Designing a minibinder against a Sphingomonadales heme oxygenase

The target is a biliverdin-producing heme oxygenase from Sphingomonadales, and the binder has 69 residues. All structures and verdicts on binding here are computed, not measured.

Target sequence: MIAPSSARQALRRQTASDHDRVDQAYSTFDLRSRAGYRAFLRAQADPFLAVEAAIDRFDPAAILPDWPTRRRADLLREDLSDLGEPEPDPALLEIGAAERALGAIYVLEGSRLGGAMLARSVPPDLPGRFIRSTPAPQRWRTLIGLLDEHLVTPMQRDAAVDAAKEVFALFANSAERQKRTNDVE

Starting binder: KPLVPASGALPAVADMPVDPGKSIDEMLEEMMKKFLEETGGEVTEEQRKAAREVFREWLERAYKELAEQ

The binder's N-terminal loop lies along target D20, S27, G114, M117 and L118. In its first helix, L10 touches target L113 and M117, P11 meets target H19, and D15 bonds with target R8 and W140. In its third helix, E53 pairs with target R120, V54 rests on target A116 and M117, and W58 lies against target L113, P135, P137 and W140.

Each step makes substitutions in the working design, the best binder so far, and is judged against it.

Problem 1. How would you characterise the impact of S7M+A50E on the bound state?

Solution. It is predicted to be destabilised. Binder position 7 trades a backbone hydrogen bond to target D20 for nonpolar contact with target G114 and L118, and E50 adds a salt bridge to target R120. However, P5 leaves target M117 and D15 loses its bridge to target R8. The substitutions cannot be judged separately, and the starting binder stays.

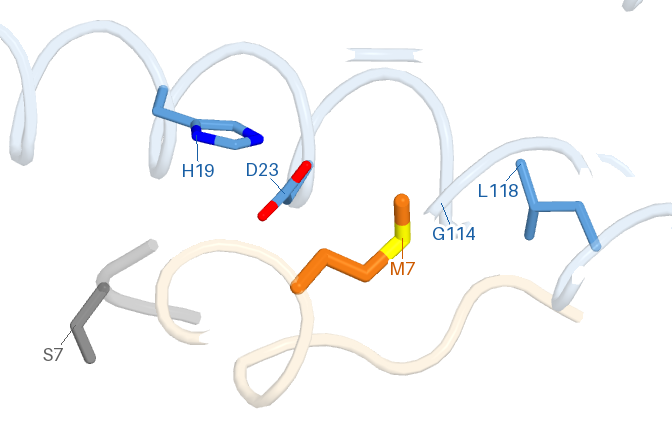
S7M near target H19, D23, G114 and L118, with the old binder laid onto the new pose, the old side chain gray, the new one orange and target residues blue. Each close-up shows one of several predicted models, with close polar atoms joined by dashes; some don't hold up in repeat predictions, and the text doesn't count them.

Problem 2. What is the binding verdict on P17D+A62W?

Solution. Indifferent: no real change is predicted. Binder D17 only grazes target R141. The larger W62 keeps alanine's contact with target P137 and reaches R141 too, while D15 loses its bridge to target R8. Gains and losses may cancel, and neither substitution is kept.

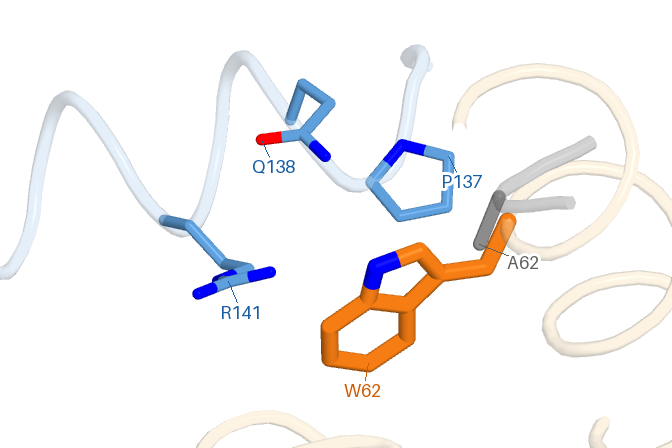
A62W with target P137, Q138 and R141.

Problem 3. After A14I+V54A, does binding to the target go down?

Solution. Yes, it is predicted to go down. Binder I14 adds target L113 to its contact with W140. But where V54 sits against target A116 and M117, alanine merely brushes L113 and M117. Lost nonpolar packing is a plausible cause, and the pair is dropped.

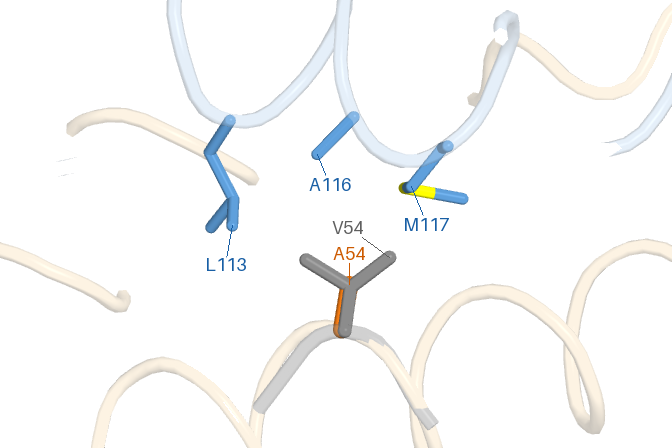
V54A with target L113, A116 and M117.

Problem 4. True or false: L10W+D15Q strengthens binding.

Solution. False; predicted binding gets weaker. Binder W10 keeps leucine's contacts and adds target G114. Neutral Q15 touches target R8, W140 and I144, but lacks aspartate's salt bridge to R8 and hydrogen bond to W140. Added bulk may not repay those polar bonds. Both are discarded.

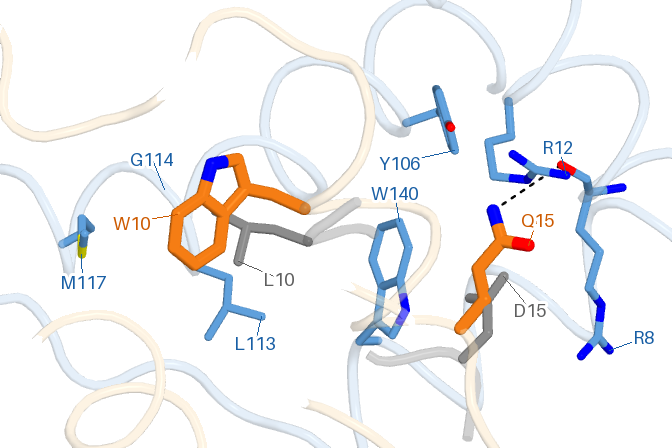
L10W+D15Q with target R8, R12, Y106, L113, G114, M117 and W140.

Problem 5. Does the V4R+A50E variant hold onto the target as well as before?

Solution. No, it is expected to hold less well. Binder position 4 swaps nonpolar contact with target G114 and L118 for salt bridges to target D20 and D23. E50 touches target R120, this time without a bridge, while L3 leaves target M117 and P11 leaves target H19. Exposed charge pairs compete with water, so may add little. The pair is dropped.

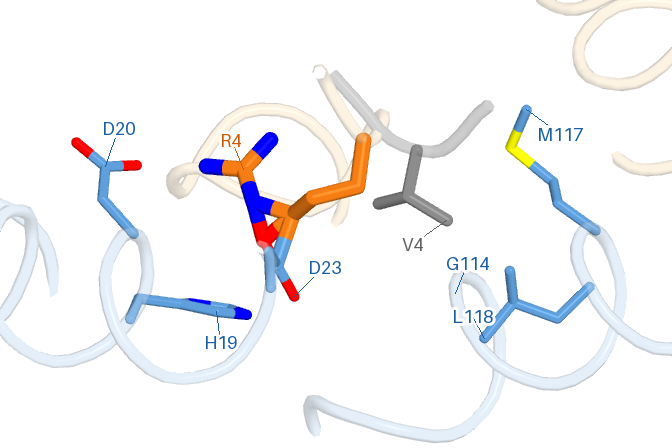
V4R with target H19, D20, D23, G114, M117 and L118.

Problem 6. Would the L3Y+S7N variant lose grip on the target?

Solution. Yes, its modelled grip loosens. Binder position 3 leaves target M117 and only skims S27, while N7 loses the backbone bond to target D20 and just grazes D23. P2 and V4 also lose their contacts, suggesting that the loop is displaced. Neither substitution is kept.

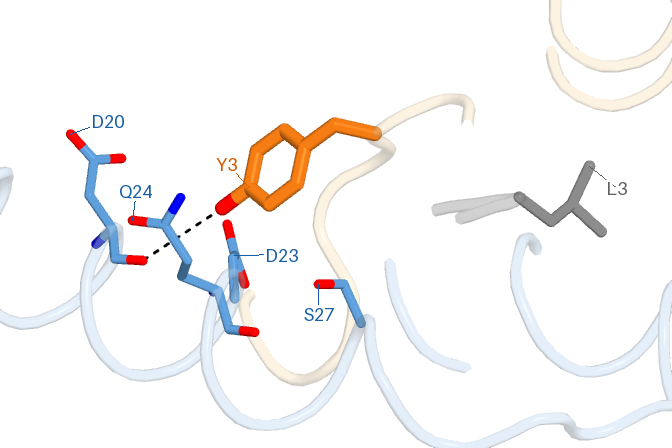
L3Y near target D20, D23, Q24 and S27, with the old binder laid onto the new pose.

Problem 7. How does V4P+G40K affect the bound state?

Solution. Its predicted stability is about the same. Binder position 40 has no lasting target contact either way. P4 gives up target G114 and L118, L3 and P5 leave target M117, and S7 loses its bond to target D20. The contacts do not explain why this costs so little. The working design stands.

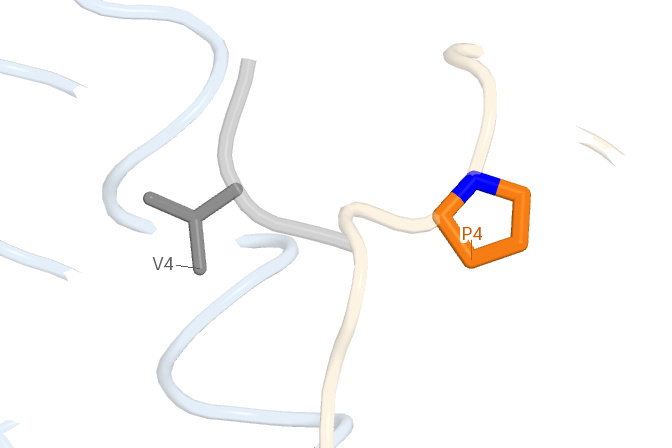
V4P with the old binder laid onto the new pose and no target residue near enough to draw.

Problem 8. What is the binding verdict on P17E+R61Q?

Solution. Indifferent: predicted binding stays level. Binder position 17 remains without a stable target contact. The shorter Q61 keeps arginine's contact with target P137 but loses T134, which seems dispensable here. The pair is not adopted.

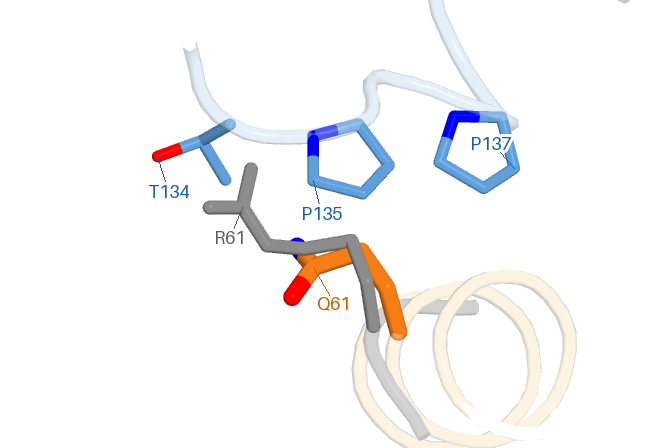
R61Q with target T134, P135 and P137.

Problem 9. After M16W+A51V, does binding go down?

Solution. Yes, it is predicted to fall sharply. Binder position 16 loses its faint contact with target R141, and V51 meets target M117 as alanine does. Elsewhere, P2 leaves target S27 and V4 leaves target G114 and L118. Extra bulk may disturb the binder's fold or seating, though the contacts hardly explain so large a fall. Both are discarded.

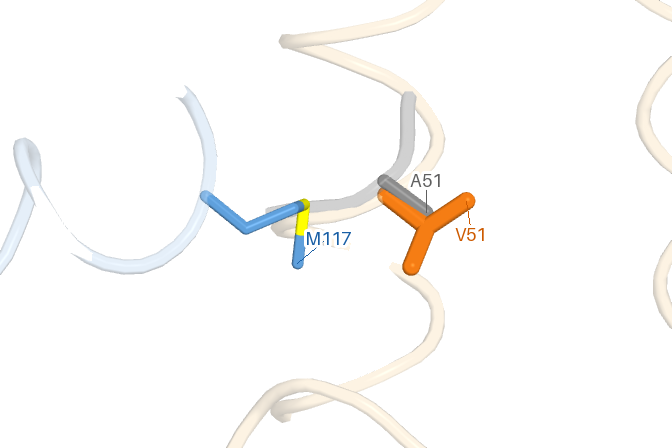
A51V with target M117.

Problem 10. True or false: K1M+P11K strengthens binding.

Solution. True, predicted binding improves. Binder position 1 has no persistent target contact before or after. Where P11 simply touches target H19, K11 hydrogen bonds to target H19 and Y106 and lies along Y106, L113 and W140. Lysine's long nonpolar stem and polar tip suit this mixed surface, making it the likelier contributor, though it is not tested alone. The loop also shifts, bringing V4 to target Q24 and P5 to target D23 and G114. This becomes the working design.

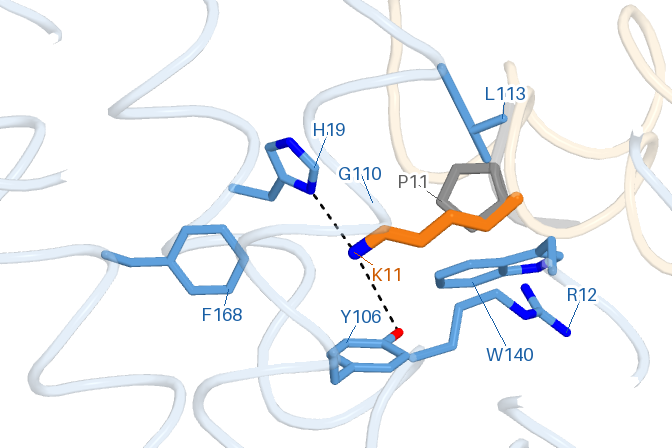
P11K with target R12, H19, Y106, G110, L113, W140 and F168.

Problem 11. Does the V4S+R61Q variant hold on as well as before?

Solution. No, it is expected to hold less well. Binder S4 loses valine's contact with target Q24 and only brushes D23. Q61 touches target P137 in place of arginine's hydrogen bond to the target T134 backbone. The third helix gains contacts, but P5 leaves target G114 and M117, and S7 loses a backbone bond to target D23. A looser loop may be responsible, and the pair is dropped.

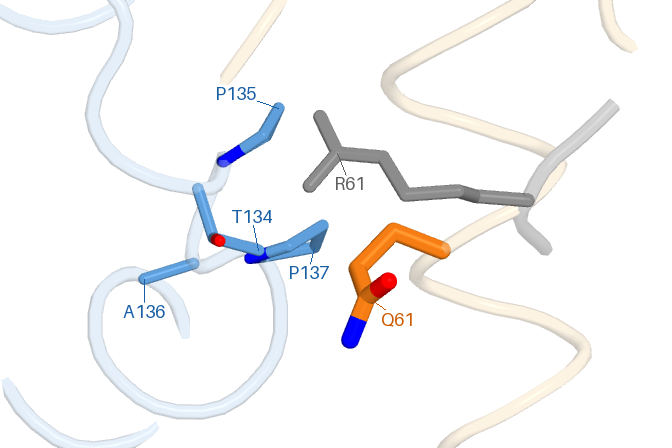
R61Q with target T134, P135, A136 and P137.

Problem 12. Would the A6N+R61Q variant lose grip?

Solution. No, its modelled grip tightens. Binder N6 grazes target D23 just as alanine does, and Q61 again exchanges the target T134 bond for contact with P137. K11 gains packing against target H19 and G110, and D15 bonds to target W140, although K11 and A14 leave target L113 and E57 loses a bridge to target R120. Since R61Q also appears in a level step and a weaker one, the difference probably depends on its partner. Both substitutions join the working design.

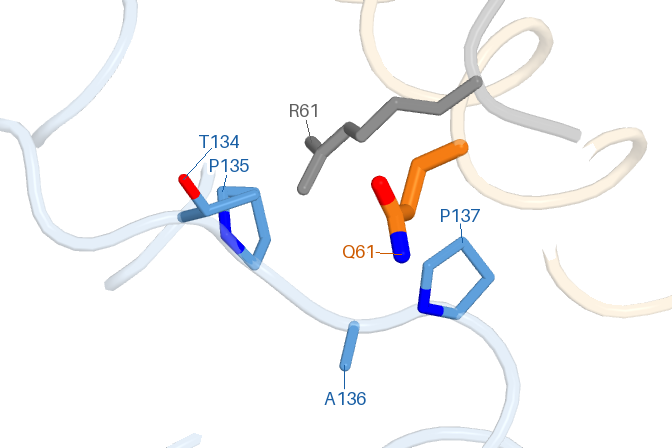
R61Q with target T134, P135, A136 and P137.

Problem 13. How would you characterise the impact of P2N+S7H on the bound state?

Solution. It is predicted to be destabilised. Binder N2 adds hydrogen bonds to the target backbone at S27, F29 and L31. H7 keeps serine's bonds to target H19 and D23 and also reaches S111 and G114. Meanwhile, P5 leaves target M117 and K11 loses packing against target H19. Histidine may crowd the site, but the contacts give no clear explanation. Neither substitution is kept.

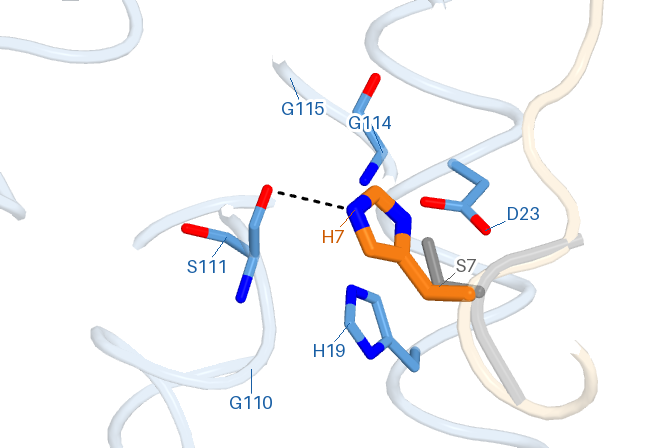
S7H with target H19, D23, G110, S111, G114 and G115.

Problem 14. What is the binding verdict on A14S+E65D?

Solution. Unfavorable: weaker binding is predicted. Binder S14 stays against target W140 and adds hydrogen bonds to it and R141, but K11 loses contact with W140. D65, a carbon shorter than glutamate, loses the bond to the target Q138 backbone and scarcely reaches P137 or Q138. Reach may matter more than charge there. The pair is dropped.

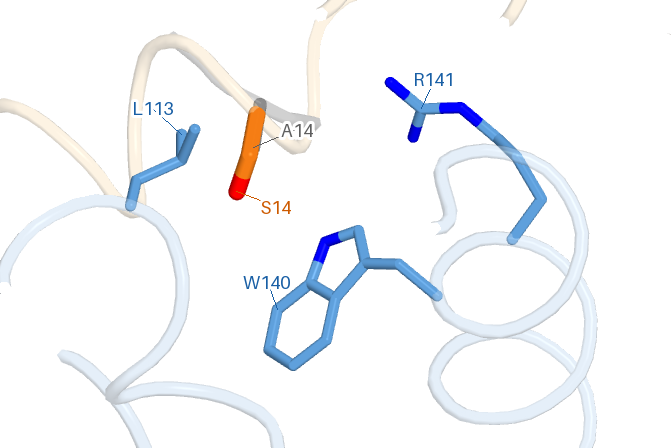
A14S with target L113, W140 and R141.

Problem 15. After M16E+V54G, does binding go down?

Solution. Yes, it is predicted to drop steeply. The variant cannot be placed reliably on the target, so its contacts are unknown. Glycine removes the binder side chain that covers target A116 and M117 and tends to weaken helices, consistent with step 3. M16 has no regular target contact, yet both steps replacing it fare very badly, so it may support the binder's fold. Both substitutions are discarded.

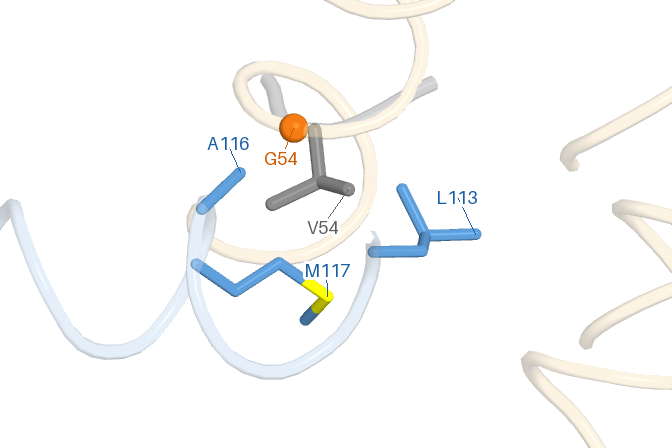
V54G with target L113, A116 and M117.

Problem 16. True or false: P5V+A50V strengthens binding.

Solution. False; predicted binding gets weaker. Binder P5 touches target D23, G114, M117 and L118, whereas valine keeps only L118. V50 meets target M117 and R120 as alanine does. K11 also loses its bond to target Y106 and its contact with W140. Proline's rigid ring may help seat the loop and first helix. The working design stands.

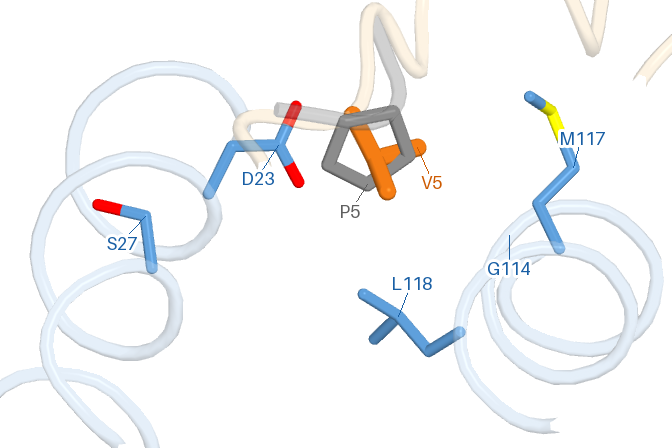
P5V with target D23, S27, G114, M117 and L118.

Problem 17. Does the D15E+E53D variant hold on as well as before?

Solution. No, it is expected to hold less well. Binder D53 preserves the salt bridge to target R120. The longer E15 touches target I144 but loses aspartate's bridge to target R12 and hydrogen bond to W140. As in step 4, this suggests that aspartate's short reach suits the site. The pair is dropped.

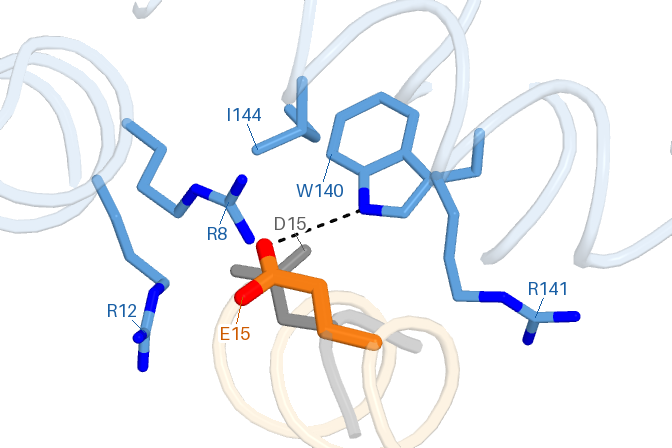
D15E with target R8, R12, W140, R141 and I144.

The best design is that of step 12, carrying K1M+A6N+P11K+R61Q. It is predicted to bind far better than the start, and its modelled interface is confident.

Final binder: MPLVPNSGALKAVADMPVDPGKSIDEMLEEMMKKFLEETGGEVTEEQRKAAREVFREWLEQAYKELAEQ

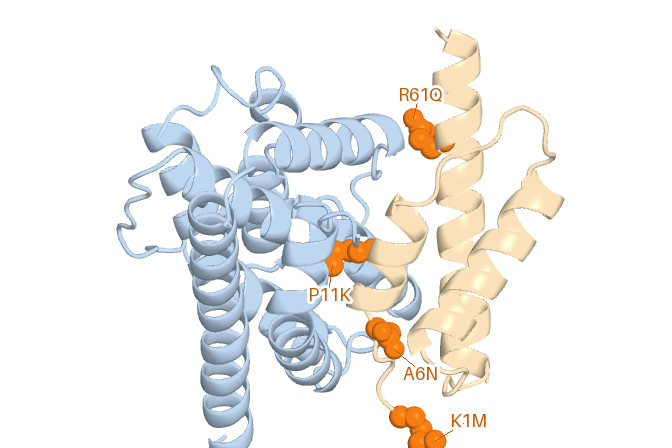
The whole final complex, with the target pale blue, the binder pale orange and side chains that differ from the start as orange spheres.

Because the substitutions come in pairs, lessons about single positions remain inferences. The predictions favor nonpolar cover for the target surface around L113, M117 and P137, supplied by binder P5, L10, V54 and W58, with small alanines at 14, 50 and 51. They favor polar groups of the right reach: serine at binder position 7 for target H19 and D23, lysine at 11 for target H19 and Y106, aspartate at 15 for target R12 and W140, an acid at 53 for target R120, and glutamate at 65 for the target Q138 backbone.

They argue against shrinking binder V54, enlarging S7, or replacing P5, D15 or M16. Extra bulk, salt bridges or hydrogen bonds bring no predicted benefit in these steps unless the first helix also sits well against the target.